Designing an antibody against NrdH-redoxin

A leucine on a loop of NrdH-redoxin, a small bacterial redox protein, sits at the centre of this binding site. In the starting design, an antibody Fv, loops from both VH and VL gather around it, while VH also reaches along the neighbouring helix.

Target sequence: MADTRLVIYSTPTCPYCKRAKEYLFRKGIPYAEHNVAADRDAAREMVKKSGQLSVPVITIDDKVIVGFNQTQLDRLLSTPRRALEPGAPSSGPGNNNRGLI

Starting design: VH: QVQLVQSGAEVKKPGASVKLSCKASGYTFTDYHIHWVRQAPGQSLEWLGWILPSDGNTQYSQKFQDRVTITRDTSARTSYMELSSLRSGDTAVYFCARNGDDFLDMELQYWGKGTLVTVSS VL: DIQMTQSPDSLAVSLGERATINCKSSQSVYSYLALKYLLAWYQQKPGQPPKVLIYWASTRFSGVPDRFSASGSGTDFTLTISSLQAADVAVYYCHQSGFFPPTFGQGTKVEIK

Modelled complex:
């Protein structure tokens, strides 16, 4: 089992799927891949997550991204996953501290 | 048989909210997205959003995302759609609908009868 | 968002004659998973919800009469009623479900001339 936060649902013939994987490779971002043309259970899972038959579908942690949206990917991949956990007051503006908690 | 039974007509004033219901029967409620679609008098159909009842995940039309909330109660097999900050342009028939039986059937095969919401001062 | 543009907005056709409705999408609605154009046609009569006629651009839904047919590829799609009957007086909508958000055409009202 790969310890990756990013999953891509793709088909071999989809041009945007190829572009998405090329982008992830150039950025050095590890990912798991489901070939939904060959894996019907993964295809069904993709449709449940996205509500659509469009490929690619990319999940990062719990967020679902439909299609290859490089701007949205850049934003989600630049956000520190655990930067907000150190117990900073949630009501305070802008929490860049690595406070305890 | 798949049935979607919707709540009754509503009359609201501008600025209010409305919460509509859609009770499903005849299938496994948690397995299928429920869509909400509206139609103003004499106008086309306009998609509002969907919910997957198994996990409560939603997607909303960008036009409505600041005012619409779609929820469900799995024990009651019911989806709810709430629209806030109502204005006269929100006068419409609001439908709930479900995709076809196979996961590849993205067309909306099953429709409720619709709920008329009238927004007037 | 993918814009769905129907033409004409309204259409008057004599009983027994052919009615043709066009739908153009602003971009492709092809699904590489389904290997189909995710384009559907709906019929709506007054006071009723829409009823699906065609899905996957050209596949007739179960129970839809043979006089309804549809075709298209790329961004251009057509619904045809080969011999209009009184029961076919309705508004017809095209609908794409291949890309978020799903979108409908503005509708075409079909009447008897």
């Amino acid at each position: 089992m790969a310890d990756t936060r990013l999953v891509i649902y793709s088909t071999p013939t989809c041009p945007y799927c190829k572009r998405a994987k090329e982008y992830l490779f150039r950025k050095g971002i590890p990912y798991a891949e489901h070939n939904v043309a060959a894996d019907r259970d993964a295809a069904r899972e993709m449709v449940k997550k996205s509500g659509q038959l469009s490929v690619p579908v990319i999940t990062i942690d719990d967020k679902v991204i439909v299609g290859f949206n490089q701007t949205q990917l850049d934003r989600l991949l630049s956000t520190p996953r655990r930067a907000l956990e150190p117990g900073a007051p949630s009501s305070g503006p802008g929490n860049n501290n690595r406070g305890l908690i | 048989q798949v049935q979607l039974v919707q709540s009754g007509a509503e009359v609201k004033k501008p600025g209010a909210s409305v919460k509509l219901s859609c009770k499903a029967s005849g299938y496994t409620f948690t397995d299928y997205h429920i869509h909400w679609v509206r139609q103003a008098p004499g106008q086309s159909l306009e998609w509002l959003g969907w919910i997957l009842p198994s996990d409560g995940n939603t997607q909303y039309s960008q036009k409505f995302q600041d005012r619409v909330t779609i929820t469900r109660d799995t024990s009651a097999r019911t989806s709810y759609m709430e629209l806030s900050s109502l204005r006269s342009g929100d006068t419409a028939v609001y439908f709930c609908a479900r995709n076809g039986d196979d996961f590849l059937d993205m067309e909306l095969q099953y429709w409720g009868k619709g709920t008329l919401v009238t927004v007037s001062s | 968002d993918i814009q769905m543009t129907q033409s004409p907005d309204s259409l008057a056709v004599s009983l027994g004659e052919r009615a043709t409705i066009n739908c153009k999408s602003s971009q492709s609605v092809y699904s590489y998973l389904a290997l189909k154009y995710l384009l559907a046609w709906y019929q709506q009569k007054p006071g009723q919800p829409p009823k699906v006629l065609i899905y996957w651009a050209s596949t007739r839904f179960s129970g839809v009469p043979d006089r309804f047919s549809a075709s298209g590829s790329g961004t251009d799609f057509t619904l045809t009623i080969s011999s209009l009957q009184a029961a076919d007086v309705a508004v017809y909508y095209c609908h794409q479900s291949g890309f978020f958000p799903p979108t409908f055409g503005q509708g075409t009202k079909v009447e008897i001339k």

All structures and outcomes here are computed rather than measured, with each change in binding reflecting a model's assessment of the interface. Antibody residues are marked VH or VL, and unmarked residues belong to the target. Numbering is sequential along each chain.

For the VH Met106Glu/VL Tyr32Leu mutant, predicted affinity declines. VH Met106, in CDR-H3, lies against Gln52 and the central leucine, Leu53, whereas glutamate only grazes Leu53. In CDR-L1, VL Tyr32 rests on Cys14 and Pro15, and its replacement merely brushes Thr11 and Ile101 as the antibody shifts. A charge probably suits the greasy leucine poorly, though either substitution could be responsible.

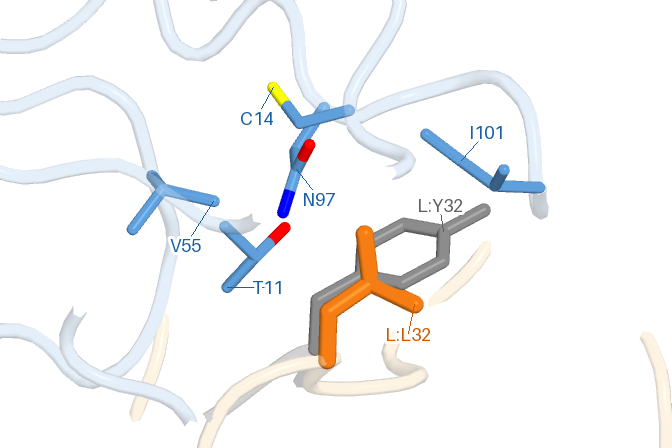
VL Tyr32Leu near Thr11, Cys14 and Ile101, with the old binder laid onto the new pose, the old side chain gray, the new one orange and target residues blue. Here and below, any dashes link polar atoms that lie close in one sampled model; the text follows the consensus of the predictions, so the two can differ.

One would expect VH Leu52Pro to bind more weakly than the starting design. This CDR-H2 leucine leans on Lys48 in the helix, which proline hardly reaches. The antibody moves, and although VH Asp31 gains a salt bridge to Lys48, VH His33 loses both its packing and its hydrogen bond there.

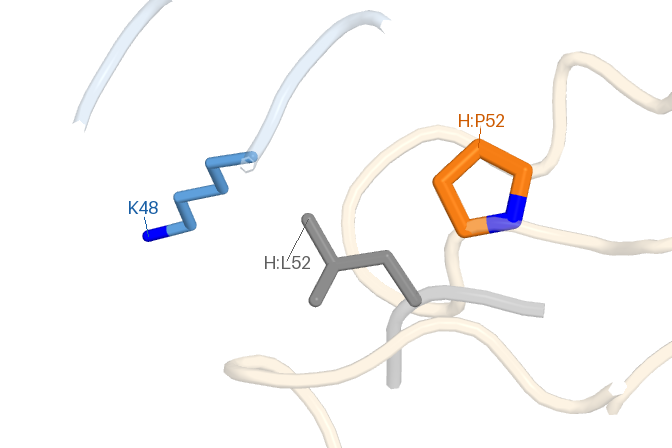
VH Leu52Pro beside Lys48.

The affinity prediction for VH Trp50Leu is essentially unaltered. The CDR-H2 tryptophan covers Ser50 and Gly51 at the end of the helix, while leucine only skims them. VL Ser31 also loses its hydrogen bond to the Leu53 backbone. The large ring seems to contribute less than its size suggests.

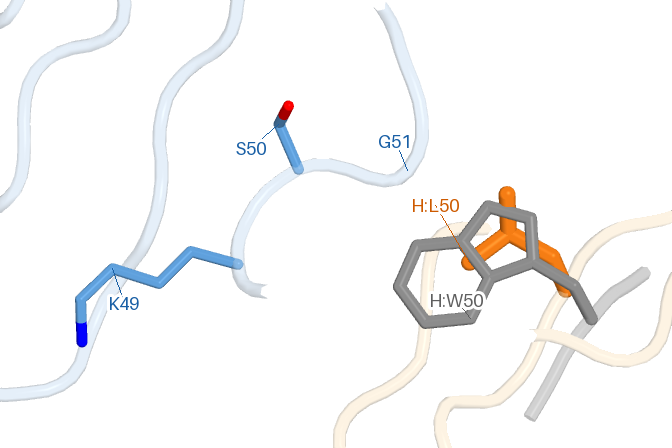
VH Trp50Leu with Lys49, Ser50 and Gly51.

Once VH Asp31Leu/VL Leu38Thr is introduced, the antibody is predicted to bind about as tightly as before. VH Asp31, in CDR-H1, has only a glancing contact with Lys48, and leucine finds no lasting partner. Threonine at VL 38, in CDR-L1, keeps that position's contact with Leu53. VL Trp56 moves against Leu53 as VH Leu104 lets go, so gains and losses may cancel.

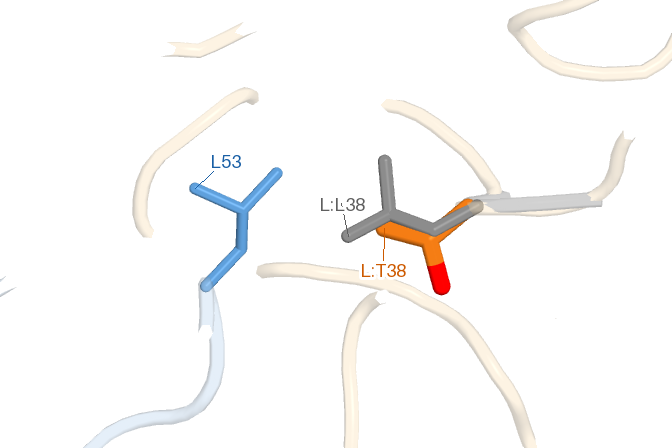
VL Leu38Thr next to Leu53.

For VH Leu104Val/VL Phe100Leu, computed affinity holds steady. Valine in CDR-H3 still meets Leu53. Leucine in CDR-L3 keeps both the packing against Gln52 and the hydrogen bond to it, which comes from the antibody's backbone. Smaller hydrophobic side chains appear adequate at both positions.

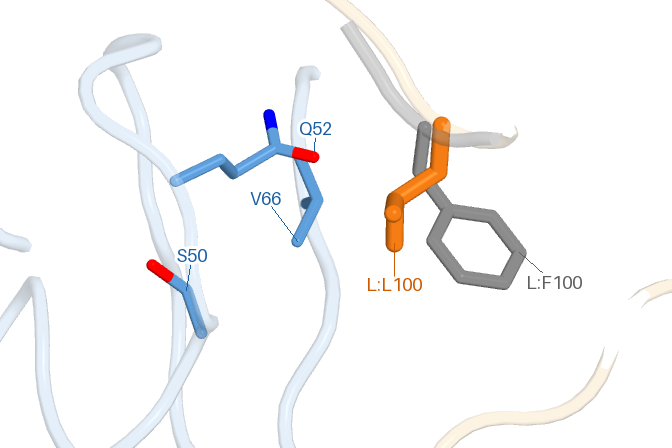
VL Phe100Leu with Ser50, Gln52 and Val66.

VH Asn57Tyr/VL Leu33Trp is expected to bind far more weakly than the starting design, which is still the best design so far. VH 57, in CDR-H2, trades a faint contact with Lys49 for packing against Val64. VL Leu33, in CDR-L1, sits among Val36, Ala43 and Leu53, and tryptophan extends to Thr11, Ala37, Met46 and Val47 as well. However, the antibody shifts and VL Tyr32 leaves Cys14 and Pro15. The bulky ring may win its contacts at the expense of the overall fit.

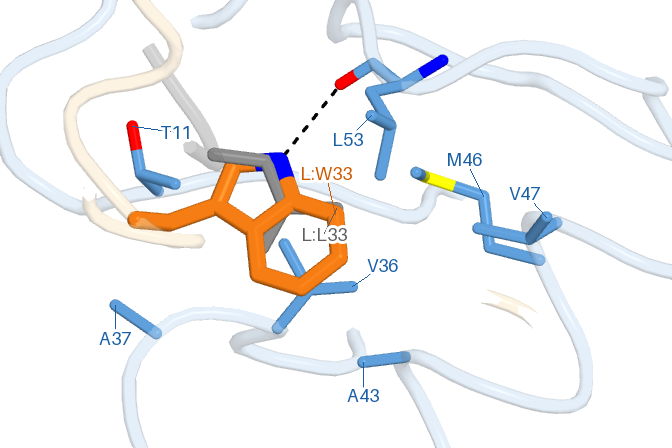
VL Leu33Trp among Thr11, Val36, Ala43, Met46 and Leu53.

Predicted affinity for VH Trp50Tyr/VL Phe99Ile is about the same. Tyrosine stays against Gly51 and replaces packing on Ser50 with a hydrogen bond to its backbone. In CDR-L3, isoleucine gives up the phenylalanine's contact with Ser54, and neighbouring VL Phe100 loses its hydrogen bond to Gln52. Neither substitution is kept.

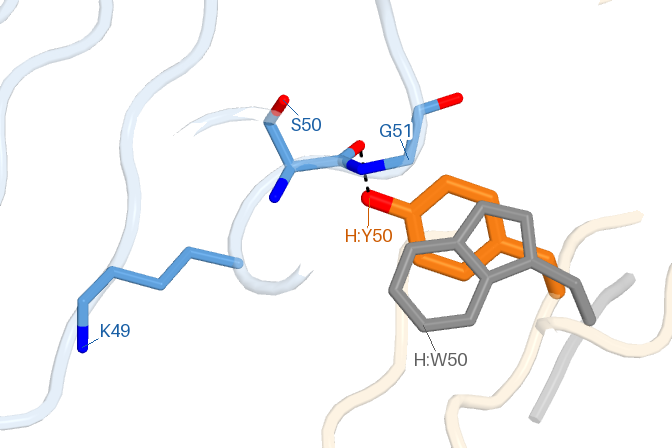
VH Trp50Tyr beside Lys49, Ser50 and Gly51.

With VH Asn57Trp/VH Phe103Tyr/VL Leu38Phe, the antibody becomes a much weaker binder in the prediction. Beforehand, VH Phe103 in CDR-H3 lies along Arg40, Ala43, Arg44 and Val47, VL Leu38 meets Leu53, and VH Asn57 grazes Lys49. All three side chains grow, so crowding is plausible, but the mutant cannot be placed reliably and offers no contacts to explain the loss.

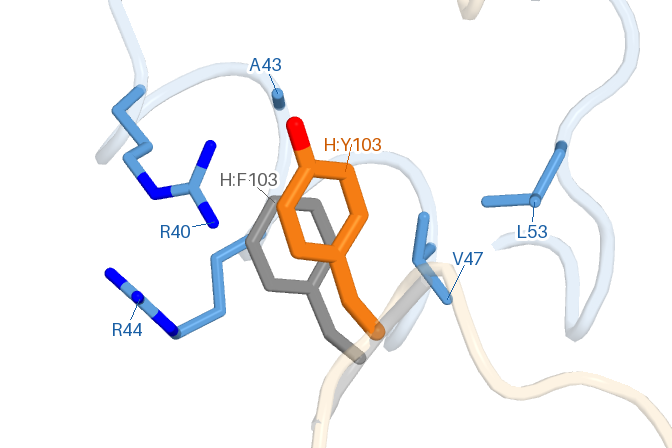
VH Phe103Tyr, laid onto the earlier design's pose, with Arg40, Ala43, Arg44 and Val47.

For VH Asn57Tyr alone, modelled affinity falls. Asparagine brushes Lys49, and tyrosine brushes Lys49 and Val64, so the contacts do not explain the drop. It is smaller than the drop with VL Leu33Trp included, which suggests that the tryptophan carries its own penalty in that pair.

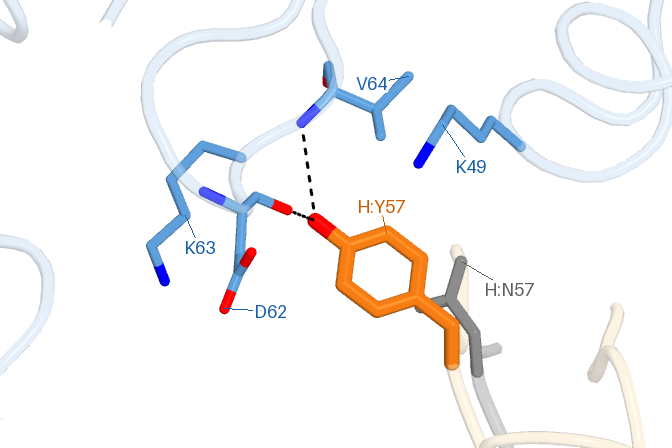
VH Asn57Tyr near Lys49, Asp62, Lys63 and Val64.

One would expect VH Asn57Gln/VL Tyr32Phe/VL Leu33Ile to bind more tightly than the starting design. Glutamine lightly touches Lys48, Lys49 and Val64, while VL Phe32 drops the contacts with Cys14 and Pro15. VL Ile33 keeps Val36 and Leu53 and exchanges Ala43 for Met46. As the antibody resettles, VH Phe103 reaches Leu53, VH Met106 reaches Val47, and the backbones of VL Gly98 and Leu53 form a hydrogen bond. A snugger fit on this hydrophobic patch may explain the gain, although no single substitution can be credited. All three are carried forward as the best design so far.

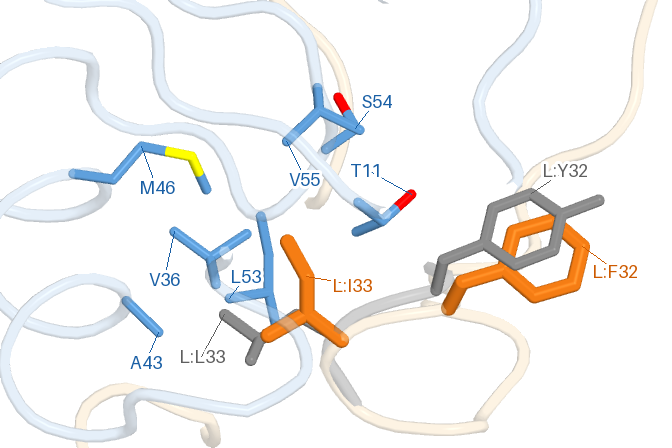
VL Leu33Ile and VL Tyr32Phe near Val36, Met46 and Leu53, with the old binder laid onto the new pose.

On that background, predicted affinity for VH Leu52Asn/VL Ser31Asn is improved. Where VH Leu52 simply rests on Lys48, asparagine hydrogen bonds to the backbone of Lys48 and Lys49. Carbonyls near the end of a helix often lack partners within it, which may be why an amide suits this spot. VL Asn31, in CDR-L1, retains the serine's bond to the Leu53 backbone and adds packing there. In the shifted pose, VH His33 moves from Lys48 to Ser50 and Gly51, VH Asp31 gains a salt bridge to Lys48, and VH Asp102 loses one to Arg40. Both substitutions join the best design so far, their separate effects unknown.

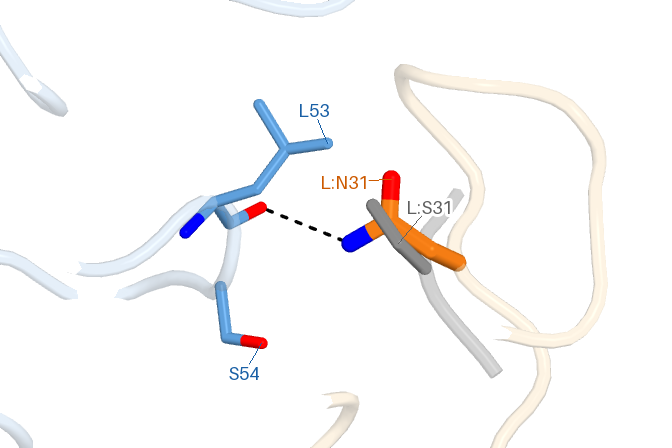
VL Ser31Asn with Leu53 and Ser54.

Once VH Leu104Met/VL Asn31Leu/VL Leu38His is introduced, predicted binding becomes far weaker. All three original residues touch Leu53, and leucine at VL 31 cannot make a side-chain hydrogen bond to its backbone. Disturbing this cluster is a likely cause, but the mutant has no dependable bound structure in which to check.

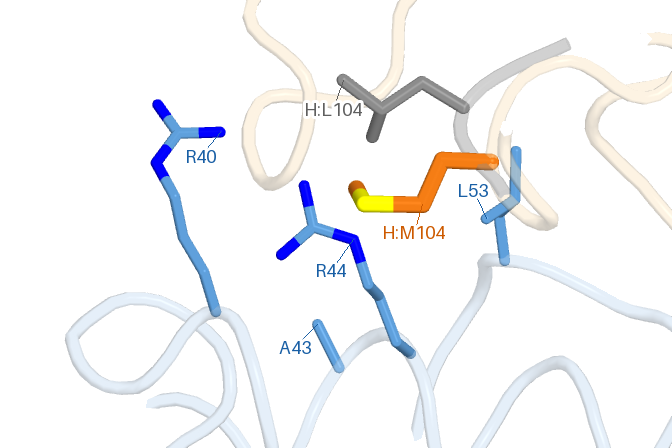
VH Leu104Met with Arg40, Ala43, Arg44 and Leu53.

For VH Asp31His/VH Asn52Asp/VL Asn31Ile, computed affinity drops sharply. The replaced residues supply the salt bridge to Lys48 and hydrogen bonds to the backbone of Lys48, Lys49 and Leu53. Again the antibody's placement is uncertain, so chemistry is the only guide. Histidine lacks the negative charge, and neither charged aspartate nor isoleucine can donate a side-chain hydrogen bond to a carbonyl.

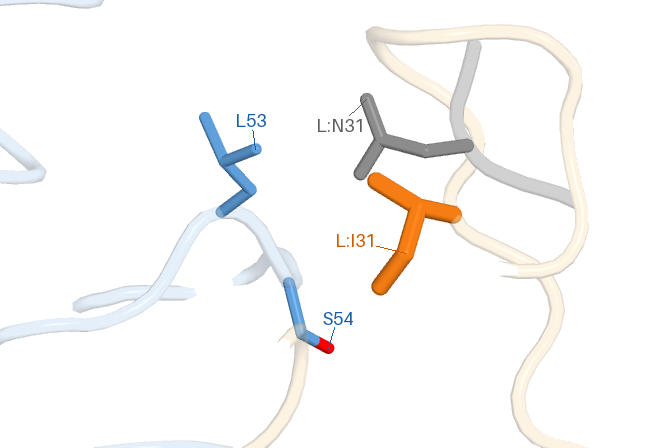
VL Asn31Ile beside Leu53 and Ser54.

VH Trp50Asn is expected to bind more tightly than the best design so far. The tryptophan now lies against Gly51 and Gln52, whereas asparagine only grazes Ser50 and Gly51. VL Phe100 gains packing against Gln52, but VH Asn52 loses its bond to Lys49, and VH Phe103 and VL Asn31 stop pressing on Leu53. These contacts do not readily explain the gain. Since leucine at VH 50 is neutral in the starting design, polarity or the changed surroundings may matter as well as size. The substitution is carried forward.

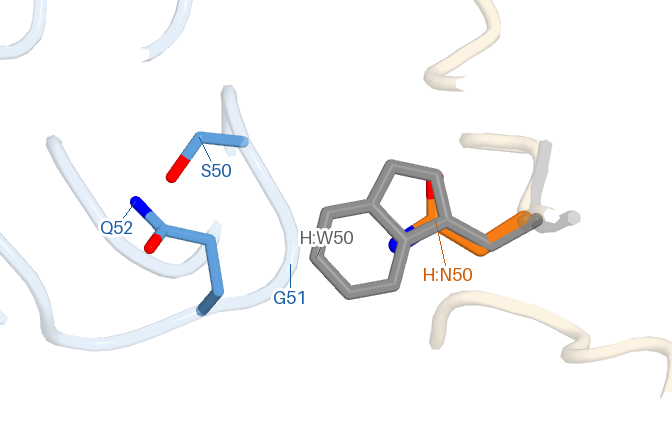
VH Trp50Asn with Ser50, Gly51 and Gln52.

Predicted affinity for VH Phe103Tyr/VL Ile33Tyr is compromised. VH Tyr103 adds Arg40 and Leu53 to the phenylalanine's contacts with Ala43, Arg44 and Val47. VL Tyr33 keeps Val36 and Leu53, reaches Thr11 and Ala37, and hydrogen bonds to the Leu53 backbone, while VL Phe100 loses its packing against Gln52. As with tryptophan, a large ring at VL 33 accompanies more contacts and a poorer prediction, though it is never tested alone.

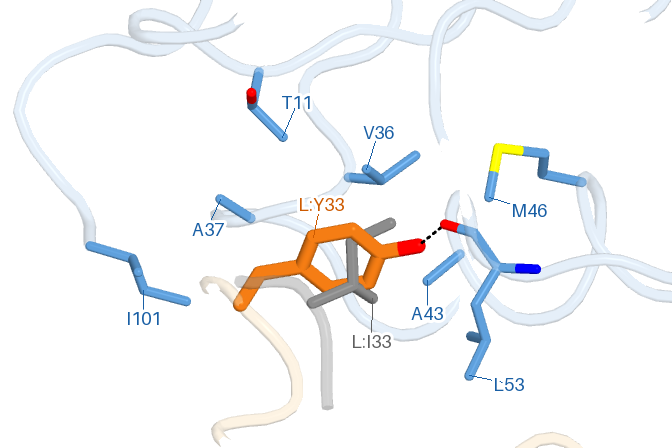
VL Ile33Tyr among Thr11, Val36, Ala37 and Leu53.

With VH Asn50Trp/VH Asn52Leu/VH Gln57Asn, which restores the starting VH, the antibody is predicted to become a far weaker binder. In the best design so far, VH Gln57 hydrogen bonds to the backbone of Asp62 and Val64 and lies against Lys63 and Val64. The shorter asparagine keeps only the packing against Val64. VH Leu52 cannot keep the bond to the Lys48 backbone, and the antibody shifts. Tryptophan covers Ser50, Gly51 and Gln52 and bonds to the Ser50 backbone, apparently without making up for those losses.

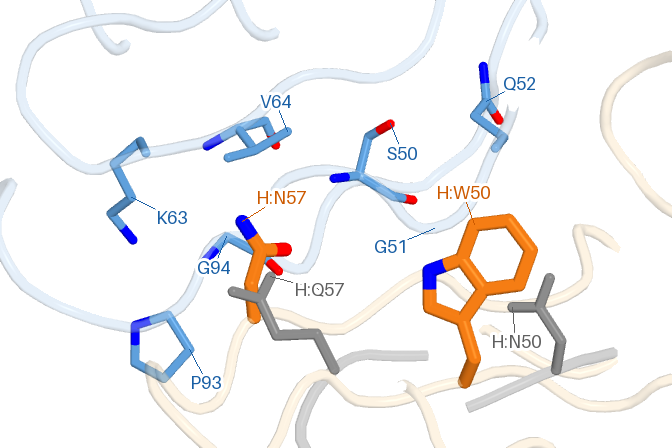
VH Gln57Asn and VH Asn50Trp with Ser50, Gly51, Gln52, Lys63 and Val64.

The best design overall therefore carries VH Trp50Asn/Leu52Asn/Asn57Gln and VL Ser31Asn/Tyr32Phe/Leu33Ile. It is predicted to bind far better than the starting design, and its interface is modelled with confidence.

Final design: VH: QVQLVQSGAEVKKPGASVKLSCKASGYTFTDYHIHWVRQAPGQSLEWLGNINPSDGQTQYSQKFQDRVTITRDTSARTSYMELSSLRSGDTAVYFCARNGDDFLDMELQYWGKGTLVTVSS VL: DIQMTQSPDSLAVSLGERATINCKSSQSVYNFIALKYLLAWYQQKPGQPPKVLIYWASTRFSGVPDRFSASGSGTDFTLTISSLQAADVAVYYCHQSGFFPPTFGQGTKVEIK

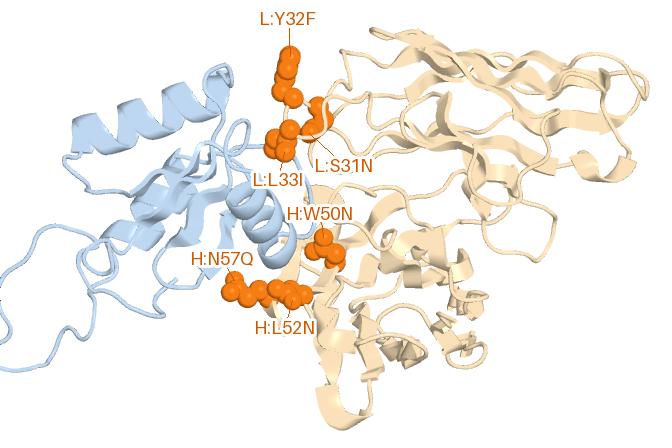
The whole final complex, with the target pale blue, the antibody pale orange and side chains that differ from the start as orange spheres.

Against this target, the predictions favor a hydrophobic centre built from moderately sized side chains. VH Leu104, VH Met106, VL Ile33 and VL Leu38 surround Leu53, VH Phe103 lies along the helix, and VL Phe100 covers Gln52 and Val66. Some trimming is tolerated at VH 104, VL 38 and VL 100, at least in the starting design.

Around that centre, they favor neutral polar side chains that hydrogen bond to the target's backbone: VH Asn52 to Lys48, VH His33 to Gly51, VL Asn31 to Leu53, VH Gln57 to Asp62 and Val64, and VH Gln59 to Val64. At VH 50, a small amide is preferred to tryptophan in this setting.

They disfavor proline at VH 52 and tyrosine at VH 57. Mutants with several substitutions also argue, less directly, against large rings at VL 33, tyrosine at VH 103, a negative charge at VH 106, and removing the amides at VH 52 and VL 31. Adding bulk merely to touch more of the target does not improve predicted binding here.